# Pairing a minibinder with a strand edge of an archaeal thioesterase

An exposed β-strand edge offers backbone hydrogen bonds that almost any partner strand could satisfy, so recognition also depends on the side chains around it. On this acyl-CoA thioesterase from Candidatus Bathyarchaeota, the edge carries charged residues and runs beside an aromatic, helical surface. A binder must accommodate both chemistries at once.

Target sequence: MEVLSVKIEVKVRSYDFDPLGVTHFLSYFRFVSEAFEELMEAAVRRKAMPKPGVRPKAIEVFSVSLPITKAECRYLASTRFGEILEVKPELEDVQPSHLTIKYNIYRKSNGQLVAEAHTRHAAVDKS

Starting 90-residue minibinder: MSEVFARFFAGAQEYLKSAYGGDVSVEDEEETEDTLSFDVVVRDSDGREHRWHVEVVKDGEDEYTTTFTLLDDPNGSDNFQSSMPTPPRQ

Predicted starting complex, target first:
């Protein structure tokens, strides 16, 4: 049994933090969006046989799009410029009309959980 | 307004204005003892507006939760243009 195991690393950049030098809370939603894209690409590759150099999207393989309709991030510890964060998405609830993904965000240097996030996505048929 | 909420709100305005320019507005700011809320209205490339309700809740001494909730009906309004208002840098 192999659960889709996706992890991305994000380096906190100068444009990700506020004047106090800590990561701006909105930047975590960019990190989350990037992790979602990696999760979906992994799921698409598992179902499709993509050609070299081509990254198929879920809309092209499954004929649906998954726009975010709700996102939540709980900040447990601050992070600073230059840190590397690991974002690990996990499918939490899968329904015909929507799905929910949980994201655990860790400081790579010590493994500390610094944030938890959730996104809810509507399943919208392309027509 | 608490200093933490003031910085969250100011940072959000600066960040979104930098990312979207005049295609975003921040409206209806309200603060209680433990919450800050506001709406973000984003105009997509088709000229349609999408409204997000943003709520920041203090749920511990140094713990906060931010929630974005789309107020538009994605099934009735759109063919995949609605996206969460996040900083698009990089």
């Amino acid at each position: 049994m192999e659960v889709l195991s996706v992890k991305i690393e994000v380096k906190v950049r100068s444009y990700d933090f506020d004047p106090l030098g800590v990561t701006h809370f909105l930047s975590y939603f960019r990190f989350v969006s990037e992790a979602f894209e990696e999760l979906m690409e992994a799921a698409v590759r598992r179902k499709a046989m993509p050609k070299p150099g081509v990254r198929p999207k879920a809309i092209e393989v499954f004929s649906v799009s998954l726009p975010i309709t709700k996102a939540e991030c709980r900040y447990l510890a601050s992070t600073r410029f230059g840190e590397i964060l690991e974002v690990k998405p996990e499918l939490e609830d899968v329904q015909p009309s929507h799905l929910t993904i949980k994201y655990n965000i860790y400081r790579k240097s010590n493994g500390q959980l610094v944030a938890e996030a959730h996104t809810r996505h509507a399943a919208v048929d392309k027509s | 307004m608490s200093e933490v909420f003031a910085r969250f709100f100011a940072g959000a305005q600066e960040y979104l204005k930098s990312a979207y320019g005049g295609d975003v507005s921040v409206e209806d700011e309200e603060e209680t003892e433990d919450t800050l809320s506001f709406d973000v209205v984003v105009r997509d490339s088709d000229g349609r507006e999408h409204r997000w309700h943003v709520e920041v809740v203090k749920d511990g001494e140094d713990e906060y939760t931010t929630t974005f909730t789309l107020l538009d009906d994605p099934n009735g309004s759109d063919n995949f243009q609605s996206s969460m208002p996040t900083p698009p840098r990089q």

All structures and binding changes described here are computational predictions, not observations.

The binder's fourth strand pairs with the target at Thr69, Ala71, Cys73 and Tyr75, while its first helix meets target Leu20, Phe25 and Leu26. Each step makes two binder edits to the template, the best design so far, and is compared with it.

## The paired strand and its neighbors

Step 1 combines p.Thr66His with p.Ser77Gly, for a large predicted loss. Binder Thr66, on the pairing strand, packs against target Phe25 and Tyr75 and hydrogen-bonds to the latter. Histidine keeps the packing and the backbone link to target Cys73 but drops the Tyr75 bond, and its rigid ring may fit poorly here. Position 77, in the second helix, has no lasting contact either way.

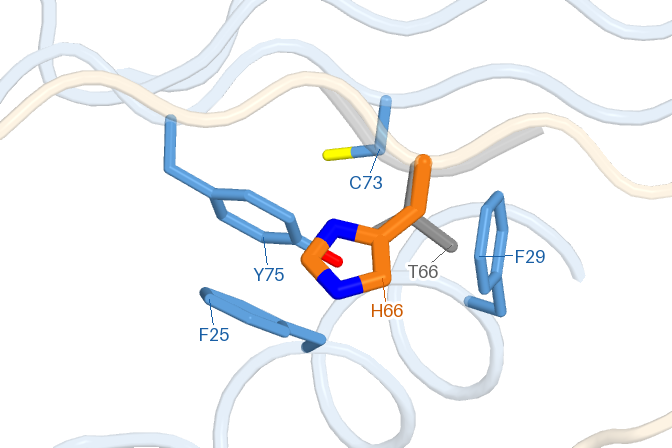
The edit p.Thr66His beside target Phe25, Cys73 and Tyr75, with the old side chain gray, the new one orange and target residues blue. Dashes in these pictures mark polar contacts in a single prediction; the text counts only contacts that most of the models share.

In step 2, p.Gly11Met and p.Thr66Lys score far below the template. Lysine retains only the backbone bond to target Cys73, and the first-helix methionine just grazes target Asp18 and Phe25. The binder shifts, losing its backbone bond to target Thr69. A charge among aromatic rings is a plausible cause, though the added bulk at position 11 could contribute.

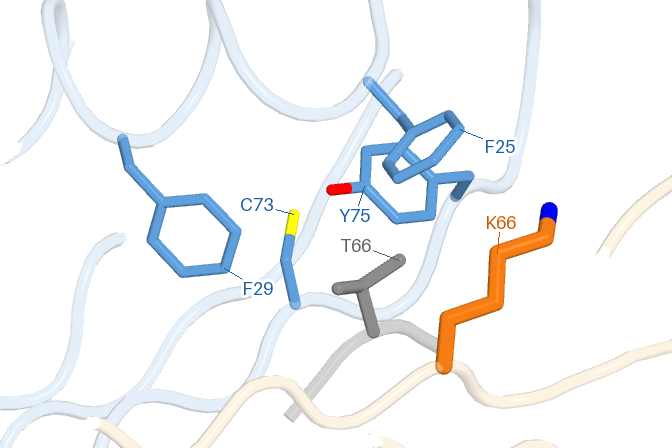
The edit p.Thr66Lys with target Phe25, Phe29, Cys73 and Tyr75.

Step 3, p.Glu63Asp with p.Thr69Ala, is computed to be unfavorable. At the start of the pairing strand, aspartate preserves the salt bridge to target Arg74 but, being one methylene shorter, no longer rests on target Leu76. Binder position 69 stays marginal to the interface, although alanine, a poorer strand former, may weaken the sheet.

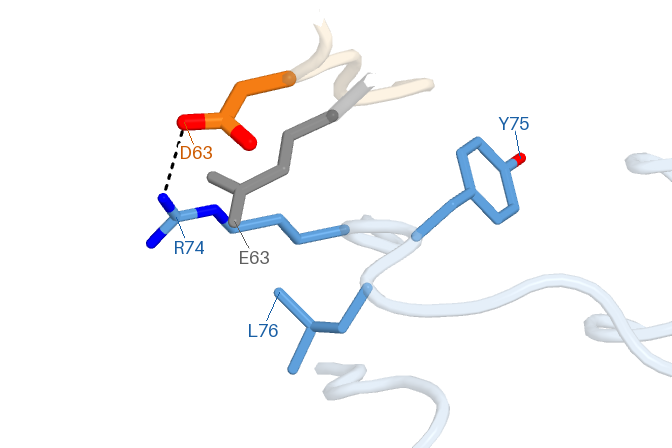
The edit p.Glu63Asp near target Arg74 and Leu76.

A predicted loss follows p.Tyr64Val and p.Phe80Trp in step 4. Valine keeps the strand's backbone bond to target Tyr75 and adds packing there, while the second-helix tryptophan gives up phenylalanine's contact with target Val124. Either the smaller strand residue or the larger helix residue could be responsible.

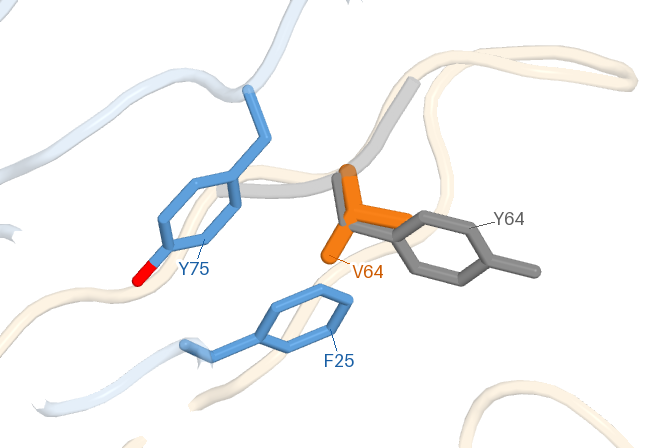
The edit p.Tyr64Val next to target Phe25 and Tyr75.

With p.Phe68Asn and p.Phe80Tyr, step 5 scores below the template. Binder Phe68 reaches from the strand onto target Leu26 and Phe29. Asparagine holds the backbone bond to target Ala71 but covers neither side chain, and a small polar amide is probably a poor match for that greasy surface. The new tyrosine also leaves target Val124.

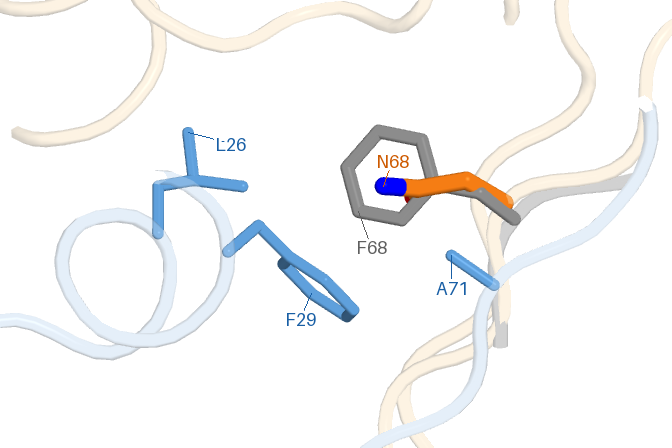
The edit p.Phe68Asn facing target Leu26, Phe29 and Ala71.

Step 6 introduces p.Thr66Gln and p.Gln90Asn, with essentially no predicted change. Glutamine gives up the aromatic packing but still hydrogen-bonds to target Tyr75 and Cys73, suggesting that a flexible, neutral side chain is acceptable at this spot. At the binder's C terminus, asparagine lies against target Tyr15 as glutamine does.

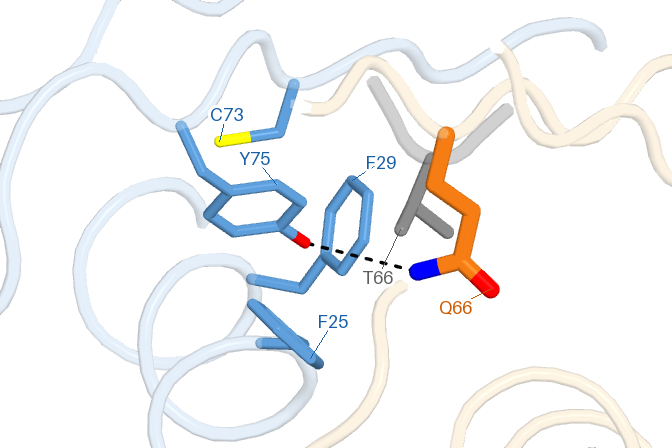
The edit p.Thr66Gln among target Phe25, Phe29, Cys73 and Tyr75.

## The aromatic patch and the rim

In step 7, p.Tyr15Leu with p.Trp52Gln is computed to be strongly unfavorable. The first-helix leucine still meets target Leu26 and adds target His24, whereas glutamine on the third strand loses tryptophan's contact with target Thr69. Removing two large rings may disturb the binder's own packing, since so small a contact change hardly explains the result.

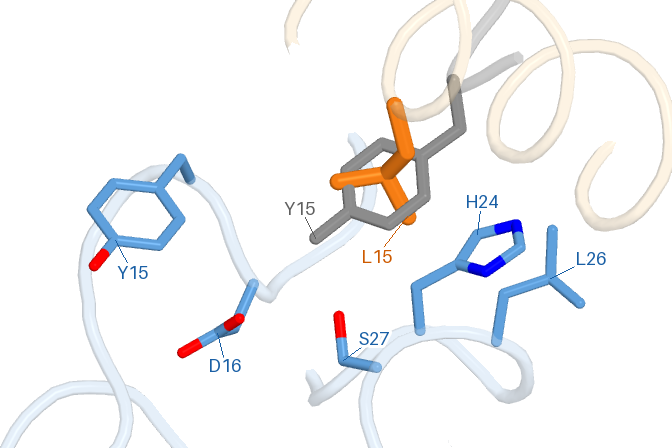
The edit p.Tyr15Leu near target His24 and Leu26.

Step 8, p.Pro74Tyr plus p.Phe80Glu, scores about level with the template. These second-helix positions let go of target Thr69 and Val124, respectively, and form no steady replacements. Both contacts appear dispensable in this pose, so the Val124 contact alone is unlikely to account for steps 4 and 5.

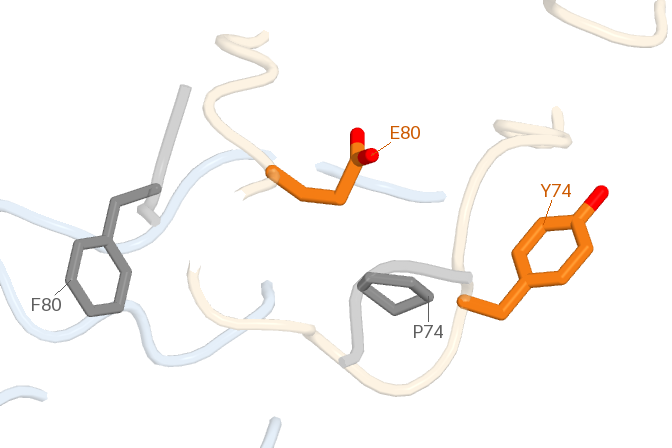
The edits p.Pro74Tyr and p.Phe80Glu, with the old binder overlaid on the new pose and no target residue near enough to draw.

The pair p.Ala12Leu and p.Thr66Ile is computed to be neutral in step 9. Isoleucine, β-branched like threonine, trades the Tyr75 hydrogen bond for packing across target Phe25, Phe29 and Tyr75. The first-helix leucine settles on target Leu26 as binder Tyr15 leaves it. Position 66 seems able to manage with either nonpolar contact or a hydrogen bond, though histidine's case suggests that shape matters too.

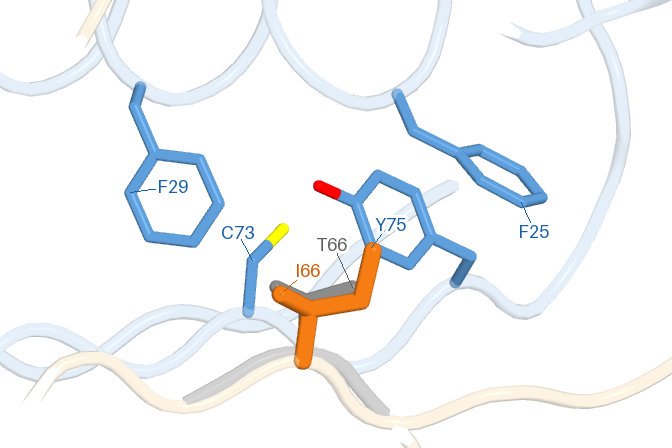
The edit p.Thr66Ile against target Phe25, Phe29 and Tyr75.

Step 10 tests p.Gly11Gln and p.Thr65Arg, and the prediction hardly moves. Glutamine gains a hydrogen bond to target Asp18. Arginine, on the strand's polar face, turns simple packing on target Glu72 into a salt bridge and stays against target Arg74. Such exposed pairs may only repay the cost of shedding water.

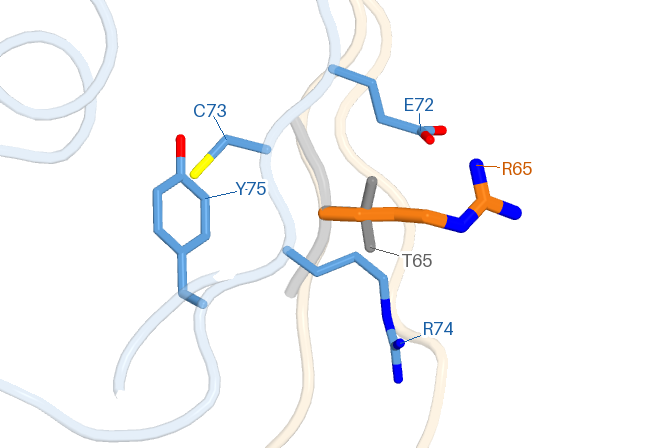
The edit p.Thr65Arg beside target Glu72 and Arg74.

Neither a gain nor a loss is predicted for p.Thr69Glu and p.Pro87Glu in step 11. The strand glutamate remains at the fringe of target Thr69 and Lys70. In the tail, where proline only brushes target Arg30, glutamate packs on and hydrogen-bonds to target Ser33, while binder Gln90 leaves target Tyr15. The tail seems to exchange one modest contact for another.

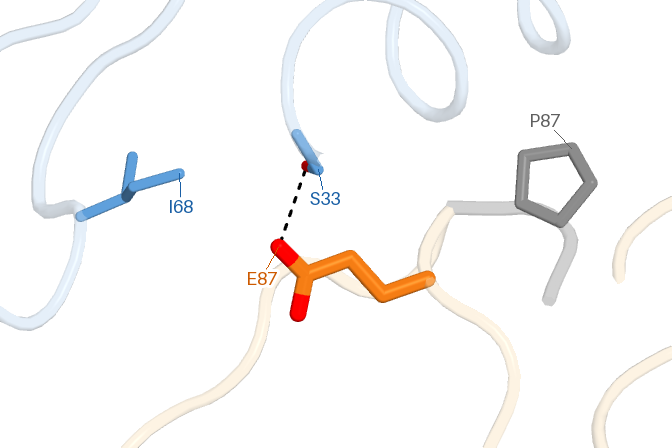
The edit p.Pro87Glu near target Ser33 and Ile68, with the old binder overlaid on the new pose.

## The first helix and the strand beside it

Step 12 makes p.Phe8Val and p.Tyr64Phe, which score below the template. Valine still touches target Phe25, and phenylalanine adds packing on target Tyr75 while keeping the backbone bond. The contacts do not explain the decline. Valine offers less surface and suits a helix poorly, but this is also the second unfavorable pair to replace binder Tyr64.

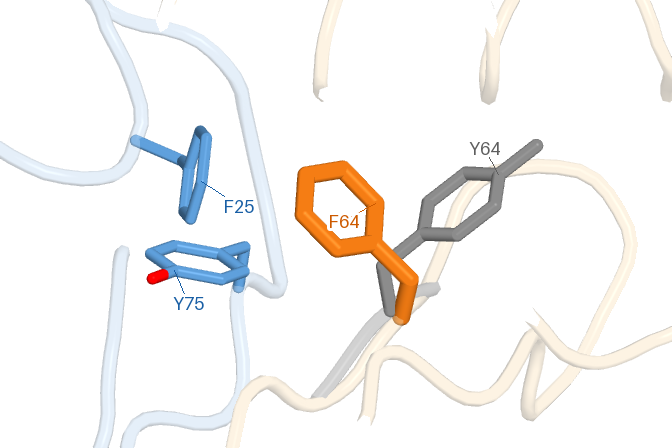
The edit p.Tyr64Phe alongside target Phe25 and Tyr75.

In step 13, p.Tyr15Phe and p.Pro85Ala bring a predicted gain. Phenylalanine stays on target Leu26, presenting the same ring without a hydroxyl. Alanine lightly touches target Ser33, where proline has no steady contact, and binder Gln90 leaves target Tyr15. A less polar ring or a less constrained end to the second helix could be helping. Both edits enter the template.

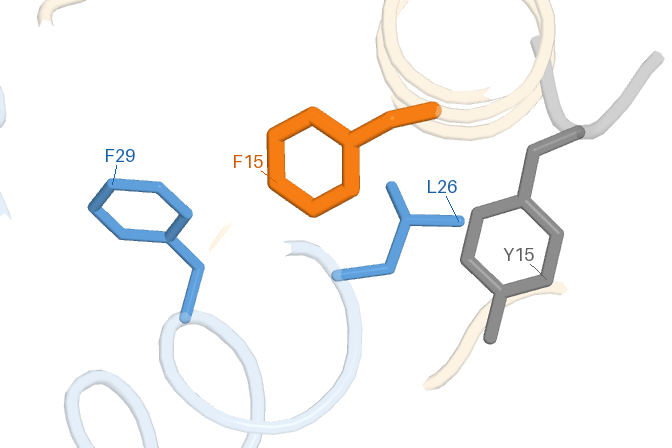
The edit p.Tyr15Phe by target Leu26 and Phe29, with the old binder overlaid on the new pose.

A large loss is predicted for step 14, p.Phe8Tyr with p.Trp52Tyr. The ring at position 8 exchanges target Phe25 for target Tyr75, and the smaller ring at position 52 no longer reaches target Thr69. Aromatic character alone seems insufficient, though the pairing hides which position is the sensitive one.

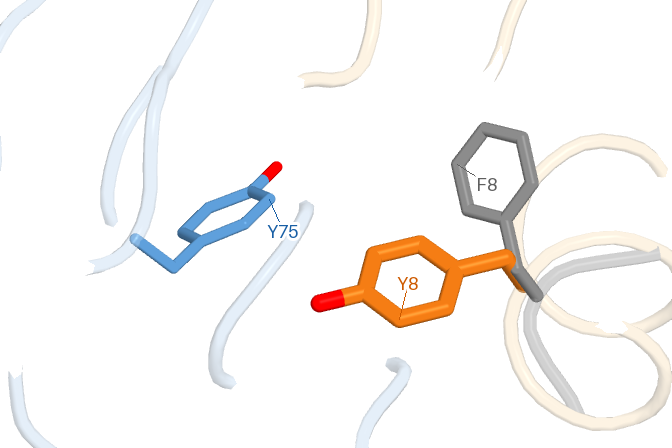
The edit p.Phe8Tyr at target Tyr75, with the old binder overlaid on the new pose.

Step 15, p.Asp59Arg with p.Phe68Asn, is computed to be strongly unfavorable. Aspartate on the third strand is in slight contact with target Arg74, and arginine, a like charge, loses that contact. Asparagine this time retains target Phe29 and the Ala71 backbone bond, and the first helix gains hydrogen bonds to target His24. The repeated loss with asparagine suggests that touching this nonpolar surface is no substitute for covering it with a ring.

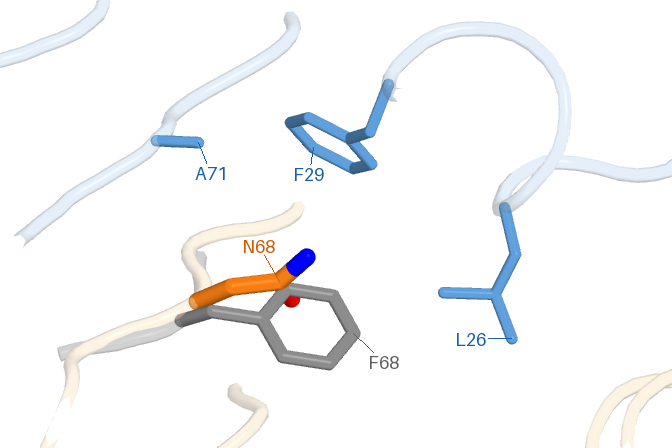
The edit p.Phe68Asn with target Leu26, Phe29 and Ala71.

## The second helix and the tail

With p.Ala12Ser and p.Ser77Gly, step 16 scores above the template. Serine comes lightly against target Leu26, and glycine adds a faint touch on target Ile68 to that on Pro67. Binder Thr67 gains packing on target Glu72, while binder Trp52 leaves target Thr69. Glycine may let the second helix settle closer, but these small changes give no firm explanation. Both edits are carried forward. The result also points to histidine as the likelier problem in step 1, and suggests that any value of Trp52 lies beyond its target contact.

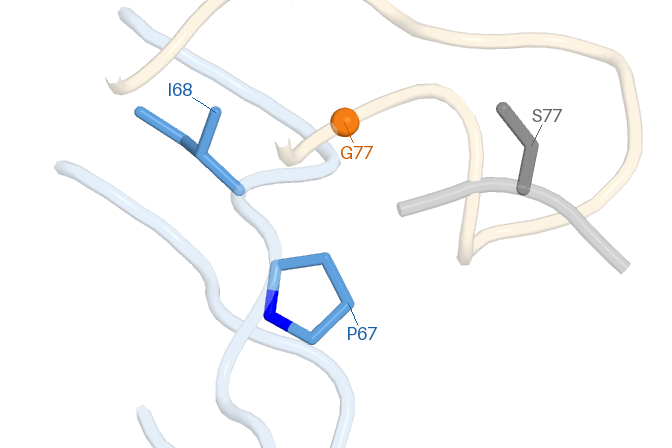
The edit p.Ser77Gly near target Pro67 and Ile68, with the old binder overlaid on the new pose.

Step 17 pairs p.Val4Thr with p.Asn75Ser and gives a predicted loss. Threonine forfeits valine's slight contact with target Phe25, and serine withdraws from target Pro67 while still skimming Val124. Further along the second helix, binder Asp78 leaves target Pro67 and binder Met84 leaves target Val32. Small peripheral changes may thus alter how the helix sits.

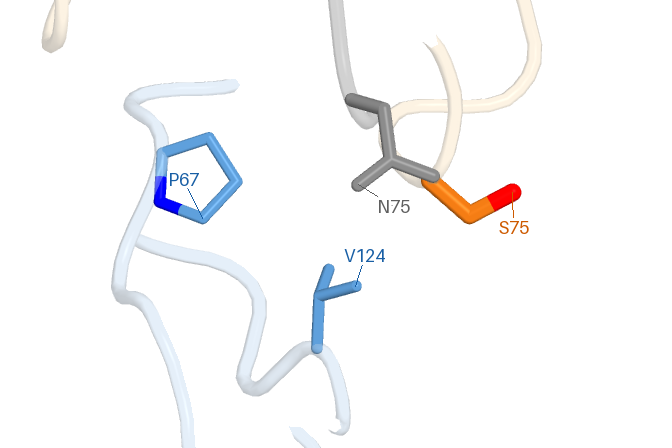
The edit p.Asn75Ser near target Pro67 and Val124.

The edits p.Phe80Tyr and p.Met84Tyr of step 18 score far below the template. In the template, binder Met84 nestles among target Phe29, Val32, Ser33 and Ile68, and binder Phe80 lies on target Ile68 and Ala71. Tyrosine at 84 holds none of these contacts, tyrosine at 80 moves to target Pro67 and Val124, and the binder is repositioned. The hollow probably suits a pliable methionine better than a rigid phenol, although neither edit is isolated.

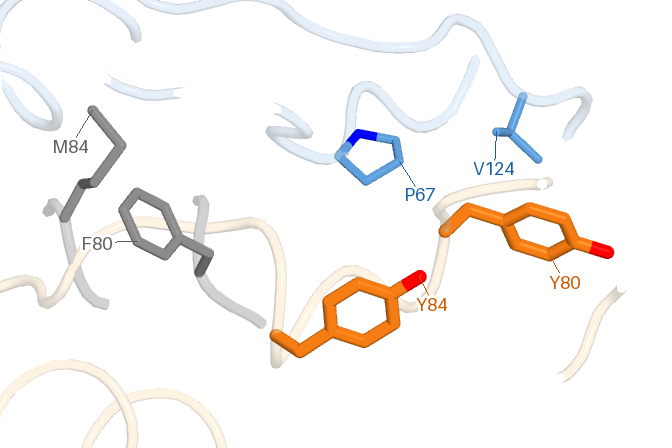
The edits p.Met84Tyr and p.Phe80Tyr with target Pro67 and Val124, the old binder overlaid on the new pose.

For step 19, p.Asn75Ser and p.Pro87Ala are computed to make little difference. Serine has no steady target contact, and alanine reduces proline's packing on target Tyr15 to a glancing approach to that residue and target Arg30. Both positions look tolerant, which makes p.Val4Thr the likelier source of the loss in step 17.

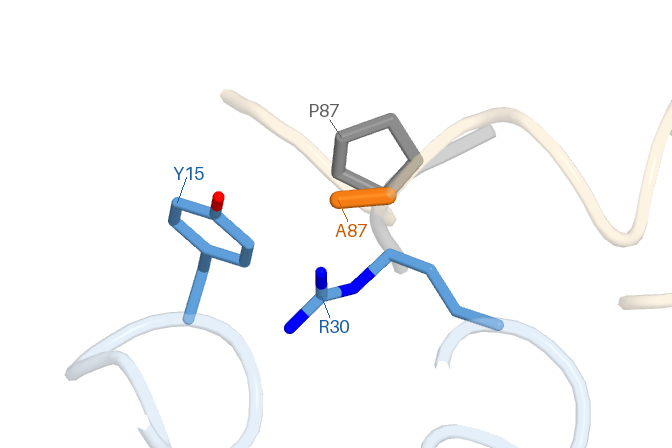
The edit p.Pro87Ala near target Tyr15 and Arg30.

## The interface as a whole

The best design is the template from step 16, carrying p.Ala12Ser, p.Tyr15Phe, p.Ser77Gly and p.Pro85Ala. It scores above the starting design, and its interface is predicted with confidence.

Final sequence: MSEVFARFFAGSQEFLKSAYGGDVSVEDEEETEDTLSFDVVVRDSDGREHRWHVEVVKDGEDEYTTTFTLLDDPNGGDNFQSSMATPPRQ

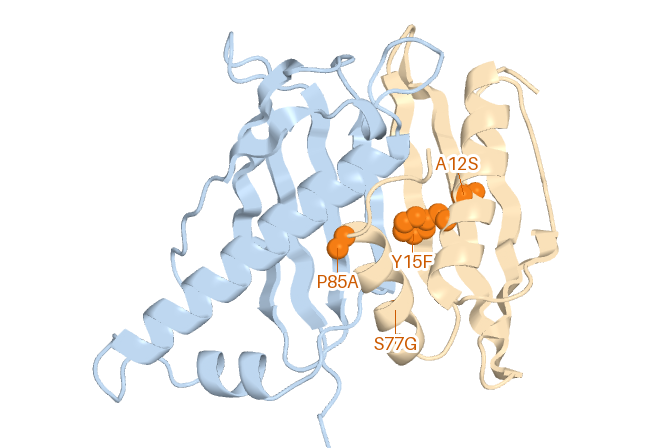
The final complex, with the target pale blue, the binder pale orange and side chains that differ from the start shown as orange spheres.

The predictions favor a binder that pairs its backbone at positions 64, 66, 68 and 70 with target Tyr75, Cys73, Ala71 and Thr69, then covers the adjacent nonpolar surface. Binder Phe8 on target Phe25, binder Phe68 on target Leu26 and Phe29, and binder Met84 between target Phe29 and Ile68 supply that cover, supported by binder Phe80. Position 66 accepts threonine, glutamine or isoleucine, while pairs containing histidine or lysine there fare much worse. Glutamate at 63 reaches both target Arg74 and Leu76.

Since every edit comes with a partner, individual preferences remain inferences. The predictions lean toward keeping binder Val4, Trp52 and Tyr64, with phenylalanine at 15 and small residues at 12, 77 and 85. They disfavor asparagine at 68, valine or tyrosine at 8, tyrosine at 84, and tyrosine or tryptophan at 80. Extra polar contacts at the rim or tail bring no predicted gain in the pairs tried.